# Shaping a nanobody against a SUKH-3 immunity protein

The starting design is a 116-residue nanobody that sits against its target, a SUKH-3 immunity protein from Planctomycetia, by pairing its CDR2 backbone with the target's N-terminal strand. CDR1, CDR3 and framework residues meet nearby helices and loops.

Target sequence: MKVIQLPDELAARLKVLGWEGAATIDVTACEKKLQHAYGLKISEVAREFLLLFGGLAISDNNNVTVHLTPAKIRTRERRGHLSWSNKSLYPIGILRDSTVILMNPDGVTFSFWDYLSPFADTPVATLQRFTQSIYPI

Starting binder: EVQLQASGGGLVQAGGSLRLSCAASRSLDDFVLMGWYRQAPGKQRELVASILRSGFILYPDSVKGRFAISRDNAENTVYLQMNSLKPEDTAVYYCNTVSYSGRHFWGQGTQVTVSS

A model of the two together, with the target as the first chain:
């Protein structure tokens, strides 16, 4: 997880979306907010991902959009109770239907609406899925 | 205010190597990310390499295995080692840093020309 090779097609798609090689959000402020609200601890892989890609709104080929704005994540679960909180998962994106995309310390991602479902095996594969077809989950 | 001075460009034959340097006027620890971009005539500026403060590195596939970014915090300098250069690597190369608030700082470019 020390080096990402970014496929040229993906890099071009991210550039069209306004990506300039770094996040457009204050990742430290987001981290503090989620720690306060939910007791979440960010992994190094999730922090690195968000420092690079945070703030993007990525639409797939079916016009489904994920927002990489973890500070705006509102889970379906209330009162700081998160069914996935003990699995070392960190939110990296949210869909309009409140589905949350979560990343583990190895960069594997999952979706959560009412149960965890595998999403992608790597940060690059996660971004590729965001640009191609987010559903079915 | 941040000043970035890029150097090390030049004319080189295909297959050759160059090392670009970018000296920052402030400690590299002040930035979350440092990187190199390039812009060829008639093309949009594109990312070539970035390195986070943590040491995490990102490359596009177009430079895979040929370019290596590194930094020297004692000298406030970021490097781009470019090997196996191709004519399509011809461009003006810019260094860039990004603050923790998301502001970008850009250096002046240095020309790299790769002849066939």

All structures and binding outcomes here are predicted by computation, and none is measured. Numbering is sequential along each chain, not by an antibody scheme. Residues belong to the binder unless marked as the target's.

## Mutant 1

Problem: Leu33 in CDR1 rests on target Ala22. Is predicted binding lower or higher after p.Leu33Ile?

Solution: Higher, and this becomes the running best. Ile33 touches the same alanine, so the contacts alone do not explain the gain.

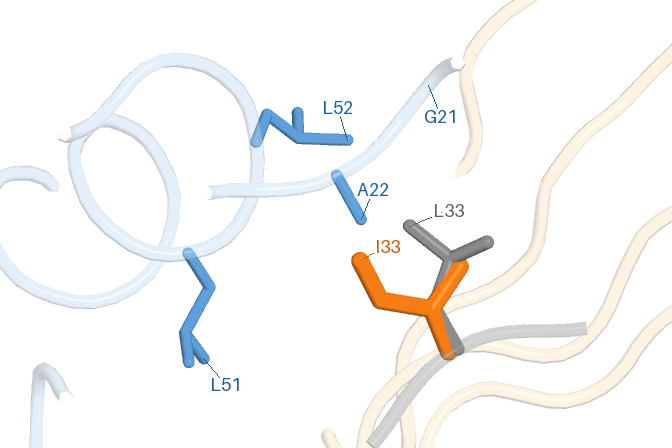
p.Leu33Ile, with the old side chain gray, the new one orange, and target Gly21, Ala22, Leu51 and Leu52 blue. Throughout, dashed lines are the polar contacts of just the one model drawn; some don't hold up in repeat predictions, and the text doesn't count them.

## Mutant 2

Problem: Ile33 meets target Ala22, while Phe56 in CDR2 lies against target Lys2, Ile4, Glu48 and Leu52. Were the binder to carry p.Ile33Asn and p.Phe56Tyr, how would it fare?

Solution: Likely far worse than the running best. No reliable pose emerges. Both replacements add polar groups at largely nonpolar contacts, and either could be responsible.

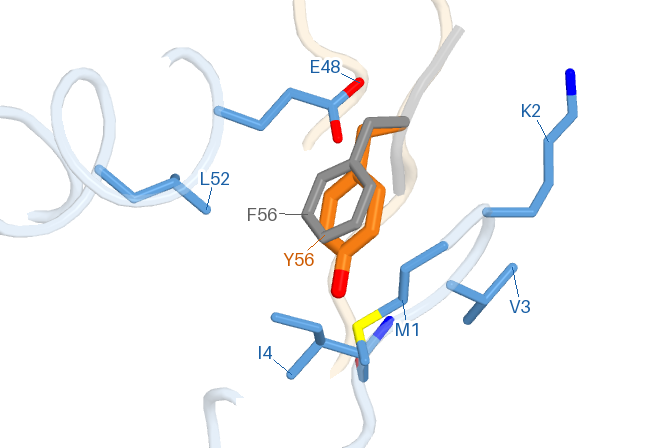
p.Phe56Tyr, overlaid on the earlier design's pose, near target Lys2, Ile4, Glu48 and Leu52.

## Mutant 3

Problem: In CDR2, Ser54 hydrogen-bonds to target Glu48, and Gly55 grazes target Lys2. Keep or toss p.Ser54Arg with p.Gly55Pro?

Solution: Toss; predicted binding worsens sharply. Pro55 meets target Met1 and makes a backbone contact with target Lys2, but Arg54 only brushes target Glu44 and Glu48, despite its complementary charge. Losing the serine's bond or stiffening the turn may be to blame.

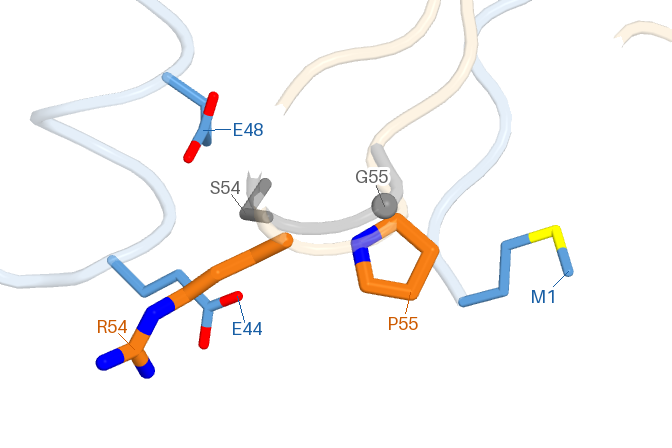
p.Ser54Arg and p.Gly55Pro beside target Met1, Glu44 and Glu48.

## Mutant 4

Problem: Tyr59 in CDR2 touches target Val3 and Gln5 and pairs its backbone with target Ile4 and Leu6. Gly102 in CDR3 has no steady partner. Any binding penalty from p.Tyr59Ile and p.Gly102Ser?

Solution: None; the prediction is a bonus, and both carry forward. Ile59 retains only the backbone pairing, Ser102 hydrogen-bonds to the backbone of target Ala23 and Ile25, and Leu58 picks up contact with target Trp19. A small hydroxyl anchoring the target loop is a plausible benefit, though neither replacement is tested alone.

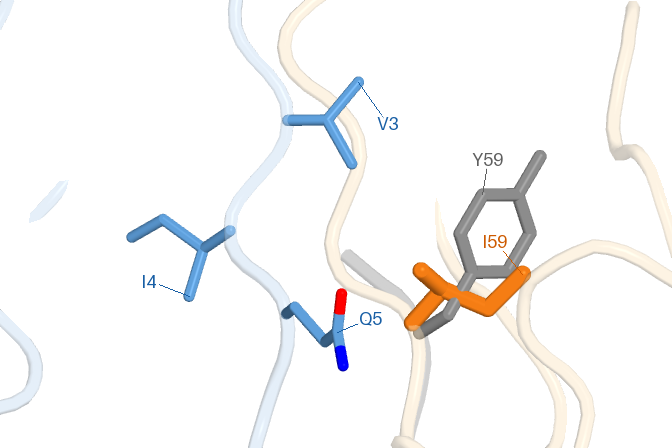
p.Tyr59Ile beside target Val3, Ile4 and Gln5.

## Mutant 5

Problem: His104 in CDR3 leans on target Glu20. Is modelled binding lower or higher after p.His104Arg?

Solution: Lower. Arg104 keeps that contact and bonds to the glutamate's backbone, while Glu46 gains a salt bridge to target Lys15. However, Ser102 loses its bond to target Ala23, and Leu52 leaves target Leu51. Fitting the longer side chain may unsettle the interface.

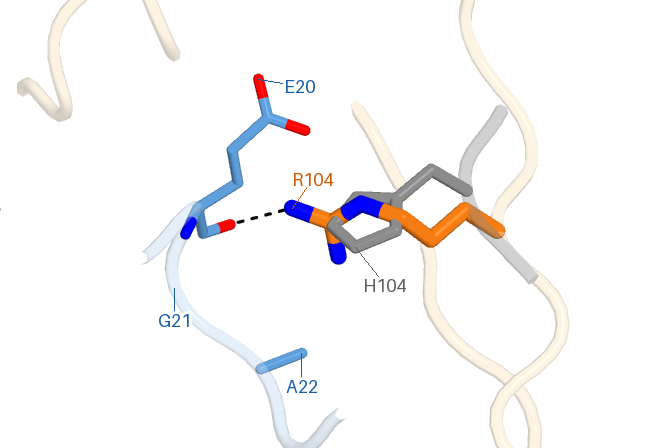
p.His104Arg beside target Glu20, Gly21 and Ala22.

## Mutant 6

Problem: Ser54 bonds to target Glu48, and Ile59 pairs with the target strand. How would a binder carrying p.Ser54Asn and p.Ile59Tyr fare?

Solution: Likely worse than the running best. Asn54 bonds to both target Glu44 and Glu48, and Tyr59 adds contact with target Val3. These extra contacts leave the decline unexplained.

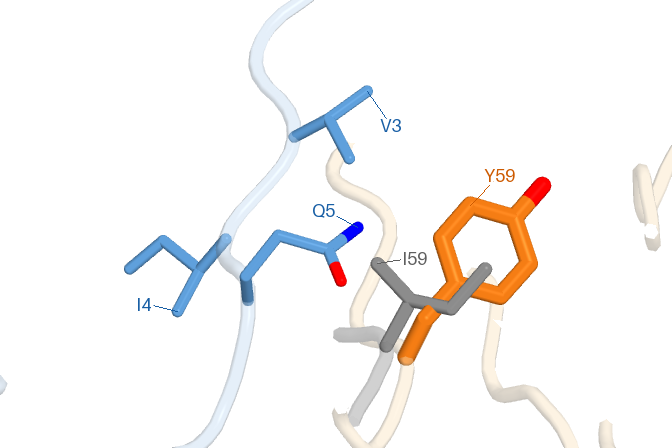
p.Ile59Tyr beside target Val3, Ile4 and Gln5.

## Mutant 7

Problem: Leu58 in CDR2 nestles among target Ile4, Leu6, Trp19 and Leu52. Keep or toss p.Leu58Phe?

Solution: Toss; expected binding falls steeply, and the binder cannot be placed with confidence. Phenylalanine is hydrophobic too, so its larger, rigid ring probably does not fit this pocket.

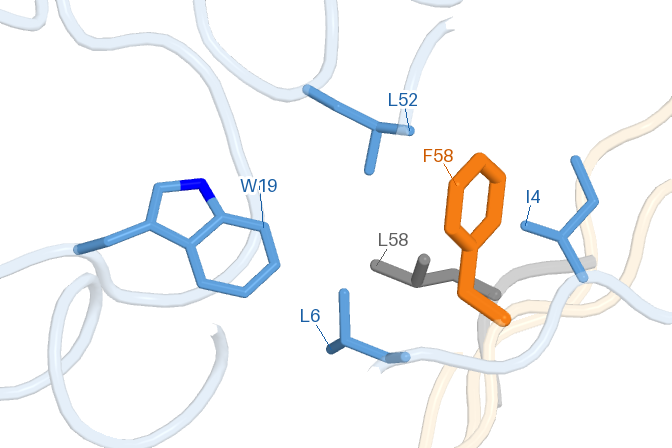
p.Leu58Phe among target Ile4, Leu6, Trp19 and Leu52.

## Mutant 8

Problem: Leu58 occupies that pocket, while Ser102 holds the backbone of target Ala23 and Ile25. Any penalty from p.Leu58Tyr and p.Ser102Tyr?

Solution: Yes, a large predicted penalty, with no dependable pose. A ring at 58 is again suspect, although replacing the small serine may also hurt.

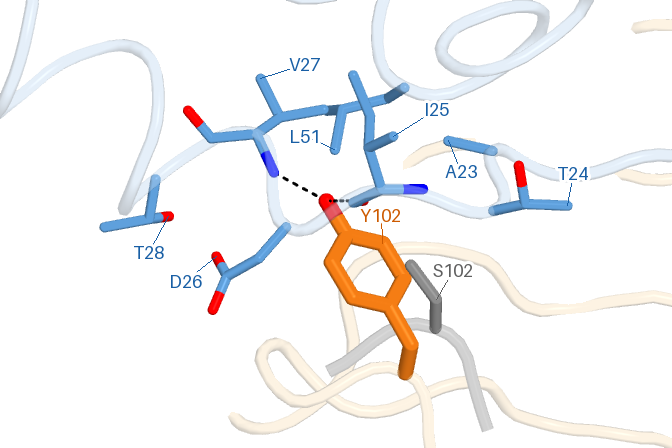
p.Ser102Tyr near target Ala23 through Thr28 and target Leu51.

## Mutant 9

Problem: Phe56 touches target Lys2, Ile4, Glu48 and Leu52. Neighboring Ile57 covers target Met1 and Val3 and pairs with the backbone of target Lys2 and Ile4. Is predicted binding lower or higher after p.Phe56Leu and p.Ile57Leu?

Solution: Higher, and both join the running best. Leu56 trades target Leu52 for target Val3, while Leu57 keeps its predecessor's contacts. Glu46 gains a salt bridge to target Lys15, and Ile59 reaches target Val3. The leucines may seat the paired strands better, but the credit cannot be divided.

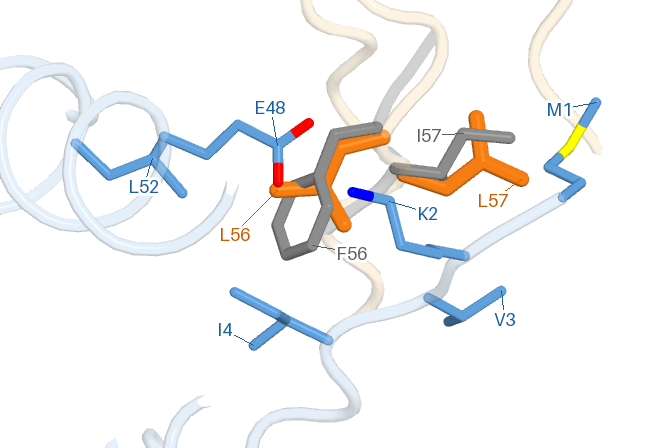
p.Phe56Leu and p.Ile57Leu beside target Met1 through Ile4, Glu48 and Leu52.

## Mutant 10

Problem: Gly55 skims target Met1 and Lys2, and Ser102 bonds to the backbone of target Ile25. Were the binder to carry p.Gly55Val and p.Ser102Thr, how would it fare?

Solution: Likely on par with the running best, which stays. Val55 bonds through its backbone to target Lys2 and Glu48 and rests against target Glu44, Val45 and Glu48. Thr102 hardly reaches the target loop, and the Ser54 hydrogen bond and Glu46 salt bridge disappear. Gains and losses may cancel.

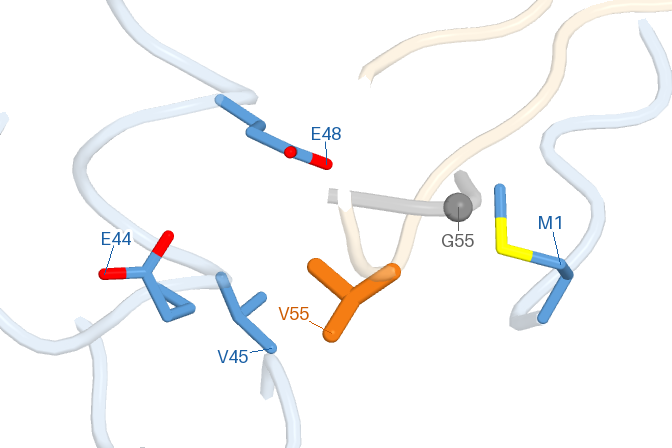
p.Gly55Val, with the old binder overlaid on the new pose, near target Met1, Glu44, Val45 and Glu48.

## Mutant 11

Problem: Besides pairing with the strand, Ile59 now touches target Val3 and Gln5. Keep or toss p.Ile59Thr?

Solution: Either; predicted binding is about the same, so Ile59 stays. Thr59 swaps that packing for a side-chain hydrogen bond to target Gln5. The backbone bonds persist and probably matter more than the side chain.

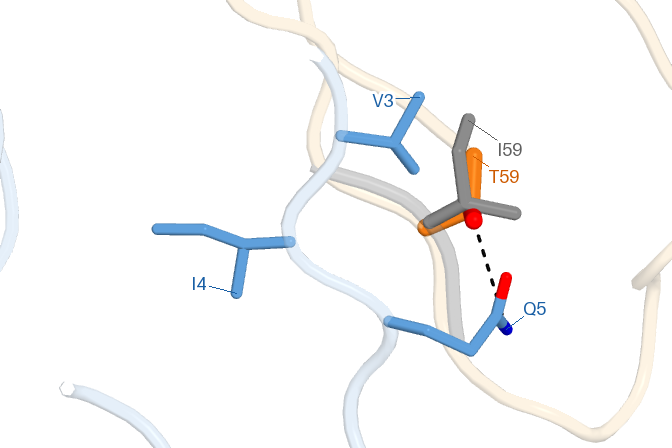
p.Ile59Thr beside target Val3, Ile4 and Gln5.

## Mutant 12

Problem: Leu57 covers target Met1 and Val3, and Ile59 covers target Val3 and Gln5. Any penalty from p.Leu57Ile and p.Ile59Tyr?

Solution: None is predicted, and no bonus either, so the running best stands. Both restored residues keep that packing and the strand pairing, which suggests tolerant positions.

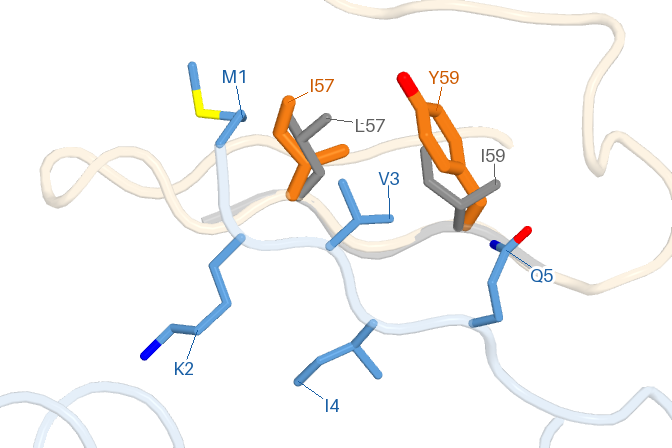
p.Leu57Ile and p.Ile59Tyr along target Met1 through Gln5.

## Mutant 13

Problem: Leu56 contacts target Lys2, Val3, Ile4 and Glu48, and Leu57 lies over target Met1 and Val3. Is computed binding lower or higher after p.Leu56Ile and p.Leu57Ile?

Solution: Lower. Ile57 preserves its position's contacts, but Ile56 and Ile59 both lose target Val3. Since Ile57 is tolerated in mutant 12, branching close to the backbone at 56 is the likelier cause.

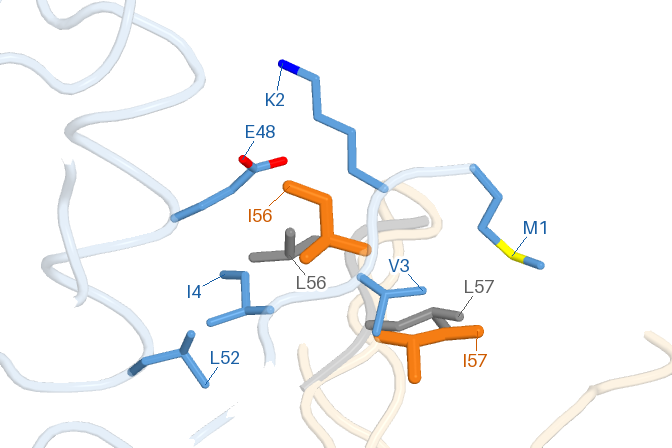
p.Leu56Ile and p.Leu57Ile beside target Met1 through Ile4, Glu48 and Leu52.

## Mutant 14

Problem: Val32 in CDR1 touches target Leu51, while Leu56 spans the target's strand and helical Glu48. How would the binder fare with p.Val32Tyr and p.Leu56Phe?

Solution: Likely worse than the running best. Tyr32 still meets target Leu51, Phe56 exchanges target Val3 for target Leu52, and the Glu46 salt bridge goes. This partial reversal of mutant 9 fits a preference for Leu56, though Tyr32 may contribute.

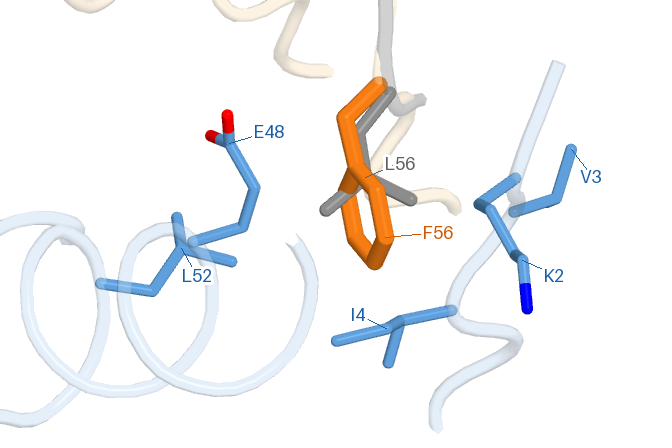
p.Leu56Phe beside target Lys2, Val3, Ile4, Glu48 and Leu52.

## Mutant 15

Problem: Ile33 rests on target Ala22, and Leu58 sits in the pocket beside target Trp19. Keep or toss p.Ile33Tyr with p.Leu58Thr?

Solution: Toss; modelled binding is much worse, and the pose is uncertain. Small, polar threonine may underfill the pocket, tyrosine may crowd the target loop, or both.

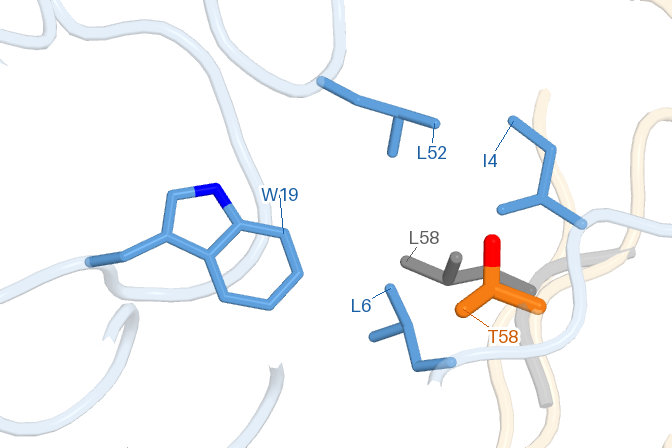
p.Leu58Thr, overlaid on the earlier design's pose, among target Ile4, Leu6, Trp19 and Leu52.

## Mutant 16

Problem: Leu58 fills the same pocket, and Ile59 lies over target Val3 and Gln5. Any penalty from p.Leu58Ile and p.Ile59His?

Solution: Neither penalty nor bonus is expected, and the running best is unchanged. Ile58 reaches the same pocket residues, while His59 loses the packing but keeps the strand pairing. An aliphatic side chain of leucine's size apparently suffices at 58.

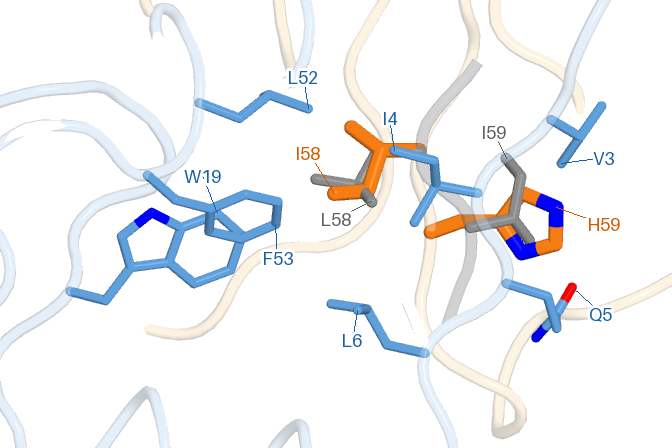
p.Leu58Ile and p.Ile59His near target Val3 through Leu6, Trp19, Leu52 and Phe53.

## What this target wants

The best design overall is mutant 9, which carries p.Leu33Ile, p.Phe56Leu, p.Ile57Leu, p.Tyr59Ile and p.Gly102Ser. It is predicted to bind far better than the starting design, with a confidently modelled interface.

Final binder: EVQLQASGGGLVQAGGSLRLSCAASRSLDDFVIMGWYRQAPGKQRELVASILRSGLLLIPDSVKGRFAISRDNAENTVYLQMNSLKPEDTAVYYCNTVSYSSRHFWGQGTQVTVSS

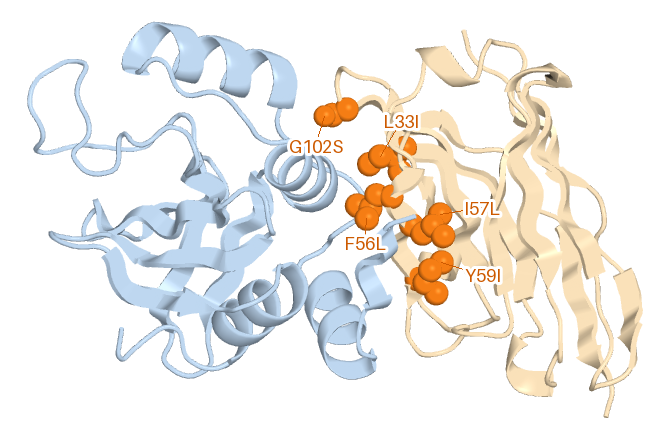
The final complex, with the target pale blue, the binder pale orange, and side chains that differ from the start as orange spheres.

The predictions favor a CDR2 whose backbone at 57 and 59 pairs with target Lys2, Ile4 and Leu6. Side chains there have some freedom, especially at 59. Between them, position 58 is best served by leucine or isoleucine, which fits among target Ile4, Leu6, Trp19 and Leu52.

Around that core, the predictions favor Ile33 on target Ala22 and histidine over arginine at 104. With less certainty, because the evidence comes from paired replacements, they also favor Leu56 between the target's strand and helix, Ser54 bonding to target Glu48, and Ser102 bonding to the backbone of target Ile25.

They disfavor aromatic rings at 58. Thr58, Asn33, Tyr33, Tyr56, Tyr102 and the Arg54–Pro55 pair also warrant caution, as they appear only in combinations that fare very poorly. Extra contacts alone do not ensure better predicted binding.